Client: My target is NAD(P)H dehydrogenase (quinone): MQGKILVVYYSLEGNTRLIAETISKEISGDILEIKPKRSIDPHSKIRYFIGGKQAMTKEKPEILPYDINPEDYDVLFIGTPVWAWTFSPAIRSFLANTNLKGKKIALFSCNGGGNGKTFENMKEQLEGNEFLGEIEFKDPLKNDTEQNIERAKKWSNSICK

My starting design is an 82-residue minibinder: SEKLRKLQKLLRDQQRFLRGGQRFEAKAVKSVARMKANPNASAREREEAYTEEDVRTVREDLAVLRPLMARTAREIEEEEAQ

Computed backbone of the complex, before any changes:
């Protein structure tokens, strides 16, 4: 038993939500969705450009409050879509609002065309923690969904050993 | 130095994003022009087309990136001079 487990994520179109929910159920962890106060319109034709610009400029949008205290957990799974080759602005805000030190961290991401420096950039914001592993998924809602669900289950179990 | 390497990486990422954004702007501008030239476009074509508001938003965001890149380049020059 790895102690108390939290799965934290942001998702625009559901890809990261699918993986986060799969992991949470598999390892019996609590789950927290990070919700920006002002969301990008998921139907906008320029949504990935807007998100990419925010990610590239390292914006920290206001996020909605949540009742879960991430510092109460021993193991955190943190998930993000990949925008402009890095992690999402909503996750940047979460990390800036939370002083996570001495935790066990596992990272996951969902992308459509590559992961870039996403995990490296996240680790820069998470110094002082132990990194247990990382995994990326390519559009799991559209690509090999059942196989990617199984990959997420196996990976999360291996992290929690 | 680690600071210099991080700034150089940041500038490369900003440059890459700017070049991609400029290509995206050109695509959006052409899409708008095509719709103006084709009043009989199908419902699917209209739904898939970019709007003038899309073009304005992209241009505004690109305008934010240019001074940011200039600031990053100046920081690199300052760090190299130390």
């Amino acid at each position: 038993m790895q102690g108390k487990i939290l799965v934290v994520y942001y998702s625009l179109e559901g890809n990261t939500r699918l993986i986060a929910e799969t992991i949470s159920k598999e390892i019996s962890g609590d789950i927290l969705e990070i919700k920006p106060k002002r969301s990008i319109d998921p139907h906008s034709k320029i949504r990935y450009f807007i998100g990419g610009k925010q990610a590239m400029t390292k914006e920290k949008p206001e996020i909605l409050p949540y009742d879960i205290n991430p510092e109460d957990y021993d193991v955190l799974f943190i998930g993000t879509p990949v925008w402009a080759w890095t992690f999402s602005p909503a996750i940047r805000s979460f990390l800036a609002n939370t002083n996570l030190k001495g935790k066990k961290i596992a990272l996951f991401s969902c992308n459509g065309g590559g992961n870039g420096k996403t995990f490296e950039n996240m680790k820069e914001q998470l110094e002082g923690n132990e990194f247990l592993g990382e995994i990326e998924f390519k559009d799991p809602l559209k690509n090999d969904t059942e196989q990617n669900i199984e990959r997420a289950k196996k990976w999360s179990n291996s992290i929690c050993k | 130095s680690e600071k210099l390497r991080k700034l150089q990486k940041l500038l490369r990422d900003q440059q890459r994003f700017l070049r991609g954004g400029q290509r995206f702007e050109a695509k959006a501008v052409k899409s708008v022009a095509r719709m103006k030239a084709n009043p009989n476009a199908s419902a699917r074509e209209r739904e898939e087309a970019y709007t003038e508001e899309d073009v304005r938003t992209v241009r505004e965001d690109l305008a934010v990136l240019r001074p940011l890149m200039a600031r990053t380049a100046r920081e690199i020059e300052e760090e190299e001079a130390q």

How does it sit?

Consultant: Mainly on its first and third helices. In helix 1, Phe17 and Phe24 cover a largely hydrophobic target patch that includes Ile46, Phe49, Met56 and Trp85. Helix 3 lies alongside, its Asp61 forming a salt bridge with target Lys53. Every structure and binding effect we discuss is computed, not measured.

Client: I'm worried D61F might wreck binding. Should I be?

Consultant: No, binding is predicted to improve. Binder position 61 gives up its salt bridge, and the new ring rests against target Phe49, Gly52 and Met56, a surface that probably suits it better than a charge. The pose shifts too: binder Leu10 reaches target Trp85 and Lys117, and binder Lys9 hydrogen-bonds to the backbone of target Gly113. D61F carries forward.

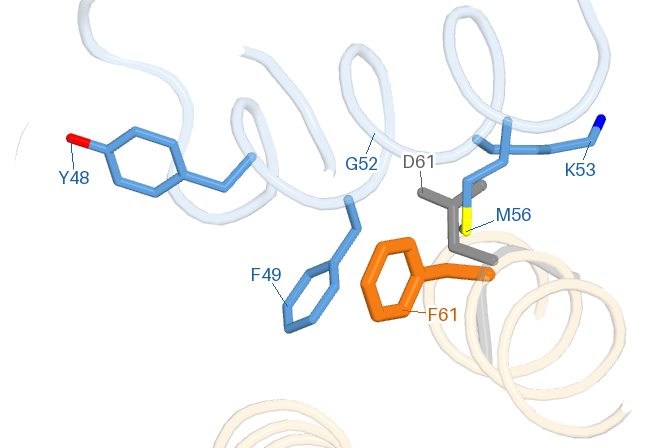
D61F with the old binder laid onto the new pose, showing the old side chain in gray, the new in orange, and target residues including Phe49, Lys53 and Met56 in blue. These views use one predicted model apiece and draw its polar contacts as dashes; some don't hold up in repeat predictions, and the text doesn't count them.

Client: Does adding Q14L to the best design so far reduce affinity?

Consultant: Yes, predicted affinity falls sharply, so Gln14 stays. Either side chain meets target Trp85 from helix 1, while binder Leu10 loses target Lys117. That hardly explains so large a drop.

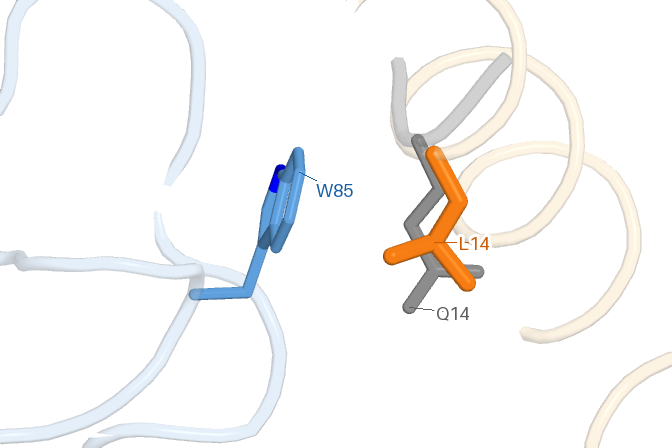
Q14L beside target Trp85.

Client: Assess whether G21S damages binding.

Consultant: It doesn't; modelled binding improves. Glycine in helix 1 only grazes target Phe49, whereas serine settles against it, and binder Phe17 regains contact with that ring. A small side chain may fill a gap here. The best design so far now carries D61F+G21S.

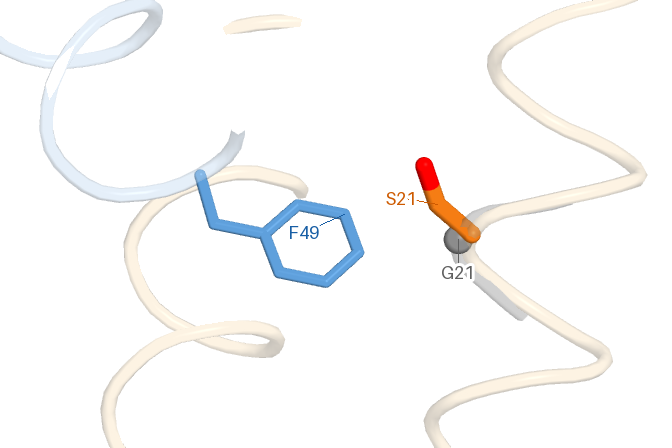
G21S beside target Phe49.

Client: What does E48Y+V64Y+L65E do to the strength of the complex?

Consultant: It weakens the predicted complex and is dropped. Binder position 48 stays peripheral, and Tyr64 adds contact with target Lys53. In helix 3, Leu65's packing against target Met56 and Trp85 gives way to a glutamate hydrogen bond with Trp85. Charge on that greasy surface may be costly, but no mutation is isolated.

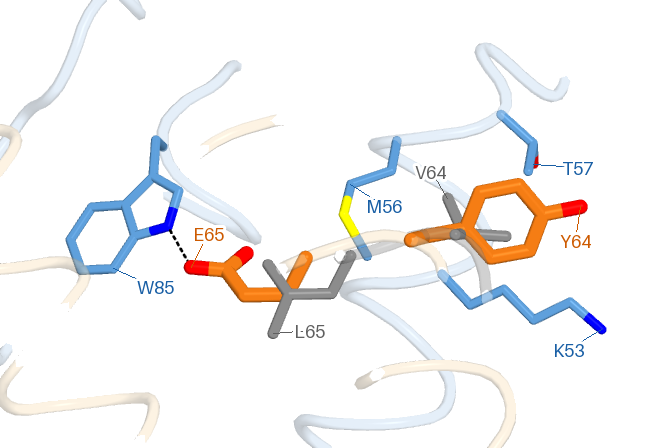
V64Y+L65E beside target Lys53, Met56, Thr57 and Trp85.

Client: Good or bad for binding: L7H?

Consultant: Neither, by prediction, so Leu7 stays. Histidine in helix 1 hydrogen-bonds to target Lys117, which leucine scarcely reaches, but binder Lys9 loses its bond to target Gly113. The two may cancel.

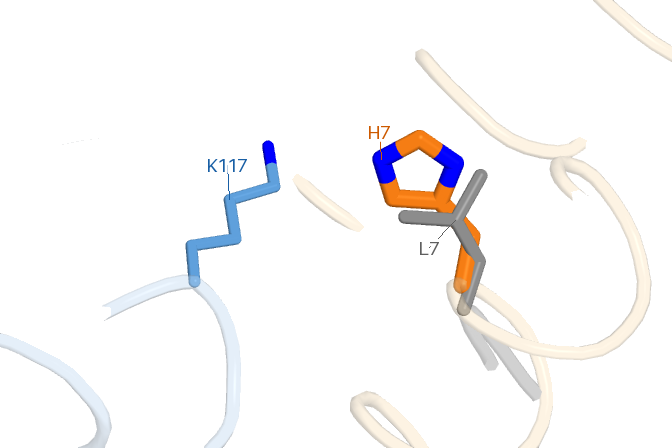
L7H beside target Lys117.

Client: Should I expect F61R to boost binding?

Consultant: No, expect a steep decline. Arginine keeps the ring's target partners and adds Lys53, but it puts a positive charge on a hydrophobic patch beside that lysine, which is probably unfavorable. The binder keeps Phe61.

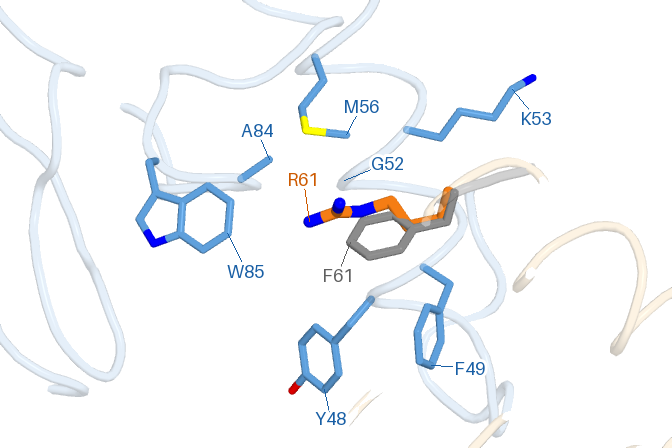
F61R among target residues including Phe49, Gly52, Lys53 and Met56.

Client: Should I worry that L65F might wreck binding?

Consultant: No, predicted binding barely moves. Like leucine, phenylalanine lies against target Met56 and Trp85, suggesting that either hydrophobic shape serves. That tryptophan gains binder Asp13 as a neighbor and loses Leu68. Leu65 stays.

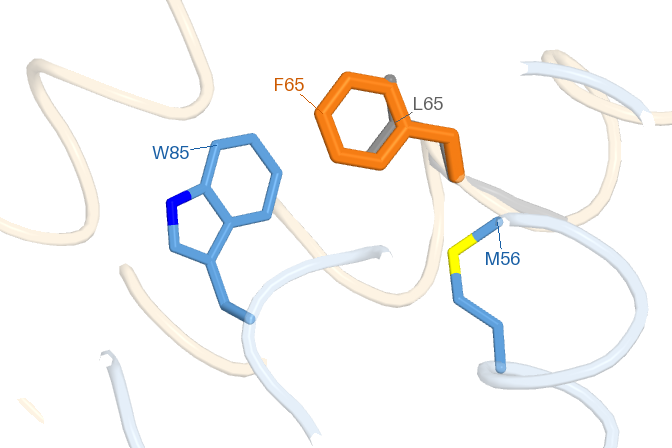
L65F beside target Met56 and Trp85.

Client: Does S21R reduce affinity?

Consultant: Yes, computed affinity drops. Arginine still touches target Phe49, but binder Phe17 loses that ring and binder Phe24 loses target Lys45. The long, charged side chain may disturb its neighbors, so Ser21 remains.

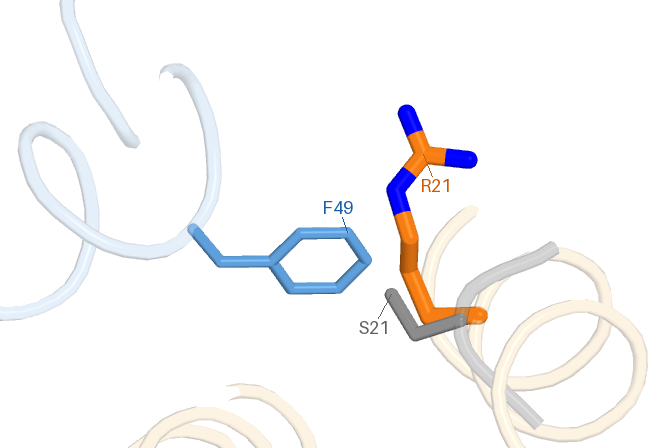
S21R beside target Phe49.

Client: Assess whether Q14T+E48Q+F61V damages binding.

Consultant: It does; predicted binding suffers badly, and none is kept. Binder Thr14 still meets target Trp85, and position 48 remains marginal. Binder Val61 touches target Lys53 in place of Gly52. Losing the ring could matter, but so could replacing the sensitive Gln14.

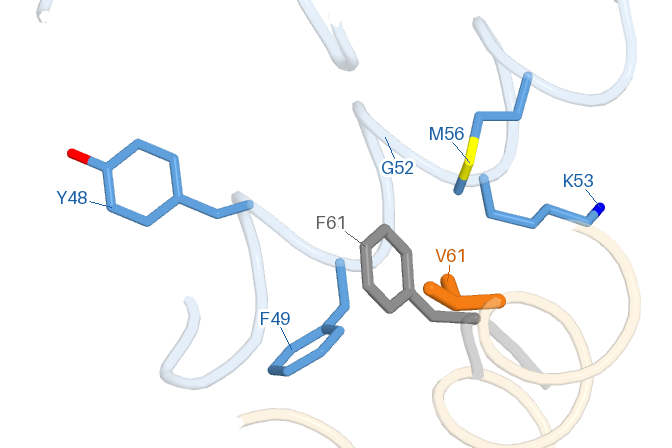
F61V beside target Tyr48, Phe49, Gly52, Lys53 and Met56.

Client: What does L10W do to the strength of the complex?

Consultant: It weakens it in the model, so Leu10 stays. Tryptophan keeps leucine's target partners, Trp85 and Lys117, while farther along helix 1, Phe17 loses target Phe49. The extra bulk may alter how the helix sits.

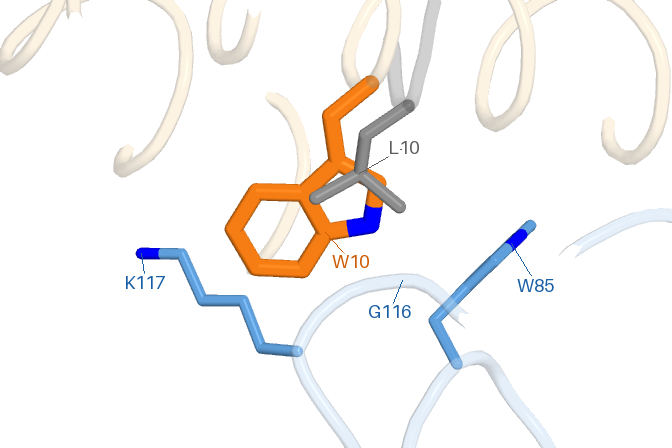
L10W beside target Trp85, Gly116 and Lys117.

Client: Good or bad for binding: V64R?

Consultant: Neither, as predicted, and it isn't adopted. Like valine, arginine leans from helix 3 onto target Met56 and Thr57, perhaps through its hydrocarbon stem. Binder Lys9 loses its hydrogen bond and Leu65 parts from target Met56, at no evident cost.

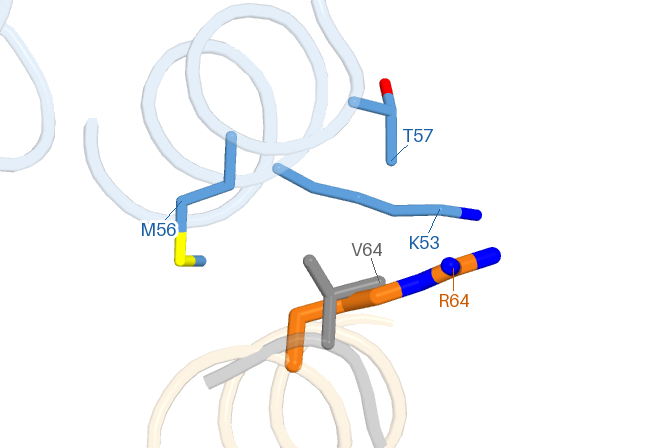
V64R beside target Lys53, Met56 and Thr57.

Client: Should I expect L7F+D13N+F17E to boost binding?

Consultant: No, expect little change. Binder Phe7 gains packing against target Lys117, Asn13 stays at the fringe, and Glu17 keeps target Trp85 but loses Phe49. A salt bridge also appears between binder Lys6 and target Glu120. Gains may offset losses, and none is carried forward.

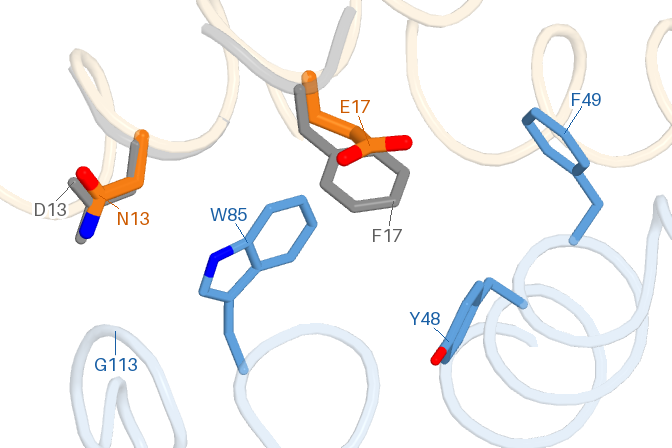
D13N+F17E beside target Tyr48, Phe49, Trp85 and Gly113.

Client: I'm worried F17L might hurt binding. Should I be?

Consultant: Yes, binding is predicted to worsen, so it is set aside. Binder Phe17 spans target Phe49 and Trp85, while leucine reaches only Trp85. In this design, at least, bridging both rings seems useful.

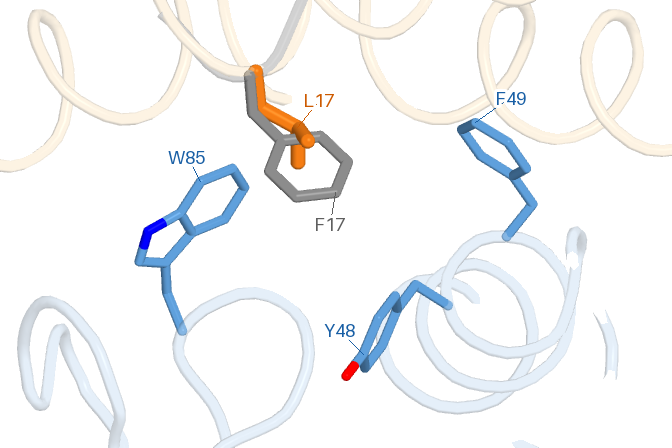
F17L beside target Tyr48, Phe49 and Trp85.

Client: Does A49S reduce affinity?

Consultant: No, modelled affinity is about the same. This binder loop residue goes from brushing target Lys45 to forming a backbone hydrogen bond with it, which may be worth little where water competes. Ala49 stays.

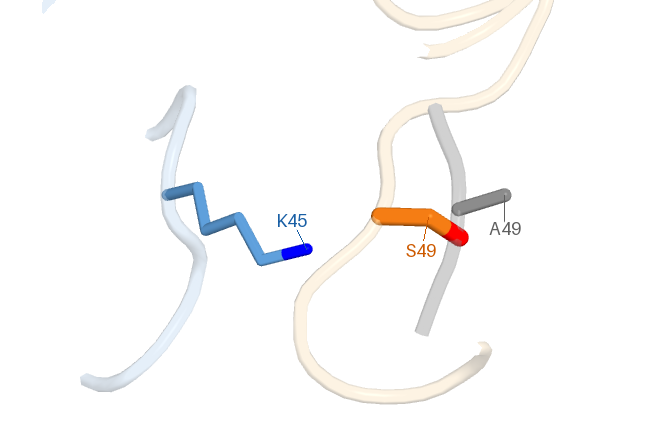
A49S beside target Lys45.

Client: Assess whether Y50T damages binding.

Consultant: It doesn't; predicted binding is stable. In the same loop, tyrosine's packing against target Lys45 becomes a threonine hydrogen bond, apparently an even trade. The binder keeps Tyr50.

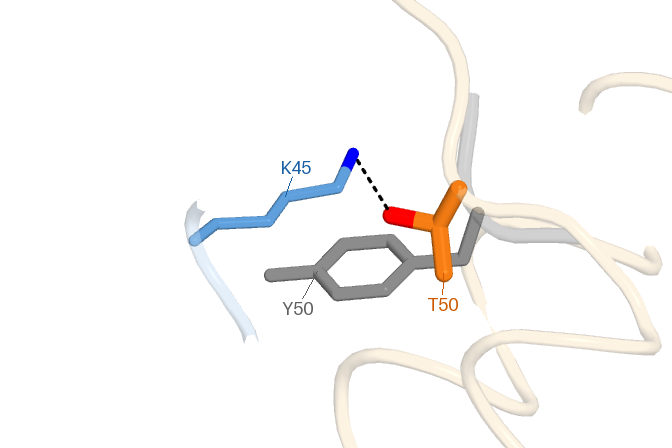
Y50T beside target Lys45.

Client: What does K9L+F24Y+F61W do to the strength of the complex?

Consultant: It greatly weakens the modelled complex and is dropped. Binder Leu9 lacks lysine's bond to target Gly113, and Tyr24 loses target Lys45. Binder Trp61 extends to target Ala84 and Trp85, yet binder Ser21, Val64 and Leu65 all lose packing. The larger ring may wedge the surfaces apart, though the blame can't be assigned to it alone.

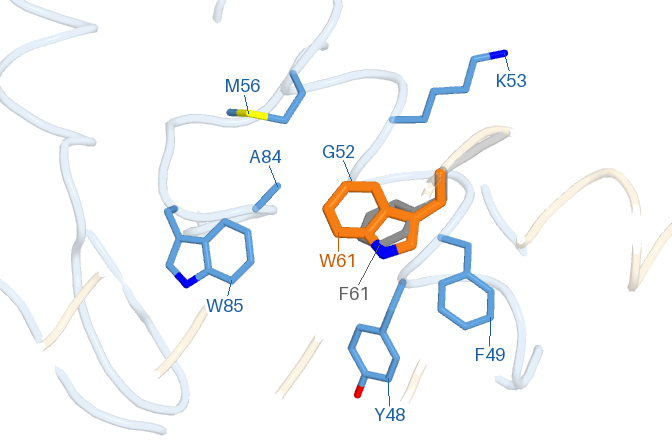
F61W among target residues including Phe49, Met56, Ala84 and Trp85.

Client: Good or bad for binding: F17G+F24T+V64L?

Consultant: Good, by prediction, and all three carry forward. Helix 1 sheds two rings: Gly17 just skims target Trp85, and Thr24 retains only target Phe49. Binder Leu64 adds target Lys53 to Met56 and Thr57. Binder Tyr50 now reaches target Ile46, and binder Thr57 reaches target Ile50. A slimmer helix 1 may let helix 3 and the loop settle better, but the credit belongs to the set.

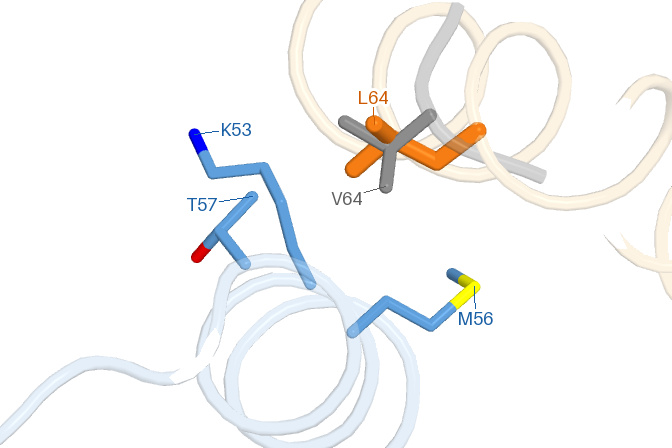
V64L beside target Lys53, Met56 and Thr57.

Client: Which design is best overall?

Consultant: The one with F17G+G21S+F24T+D61F+V64L. It is predicted to bind far better than the start, with a confidently modelled interface: SEKLRKLQKLLRDQQRGLRGSQRTEAKAVKSVARMKANPNASAREREEAYTEEDVRTVREFLALLRPLMARTAREIEEEEAQ

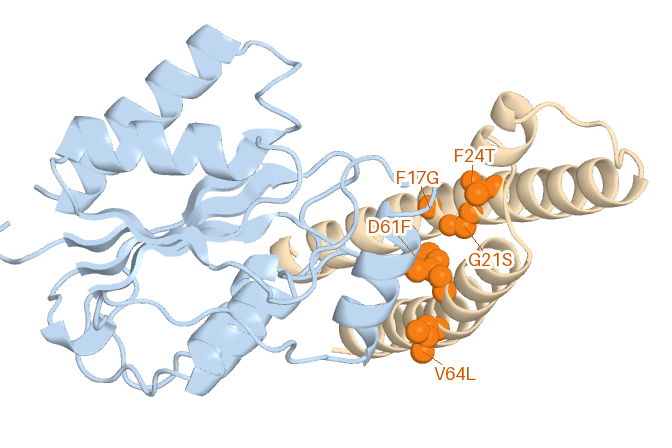
The final complex, with the target pale blue, the binder pale orange and side chains that differ from the start as orange spheres.

Client: So what does this target want from a binder?

Consultant: The predictions favor well-fitted hydrophobic cover over target Phe49, Met56 and Trp85. On binder helix 3, that means phenylalanine at 61, backed by leucines at 64, 65 and 68, with some freedom at 64 and 65. On helix 1, they favor Leu10 and Gln14 against target Trp85, and a small serine at 21 against target Phe49. The binder's rings at 17 and 24 can go when replaced together alongside V64L, although F17L alone does worse. Salt bridges flank the final patch, from binder Glu60 to target Lys53 and binder Glu75 to target Lys117, though neither is tested separately.

The predictions argue against charge at binder position 61 and possibly 65, leucine at 14, tryptophan at 10 and arginine at 21. Extra hydrogen bonds to target Lys45 or Lys117 bring no clear predicted gain.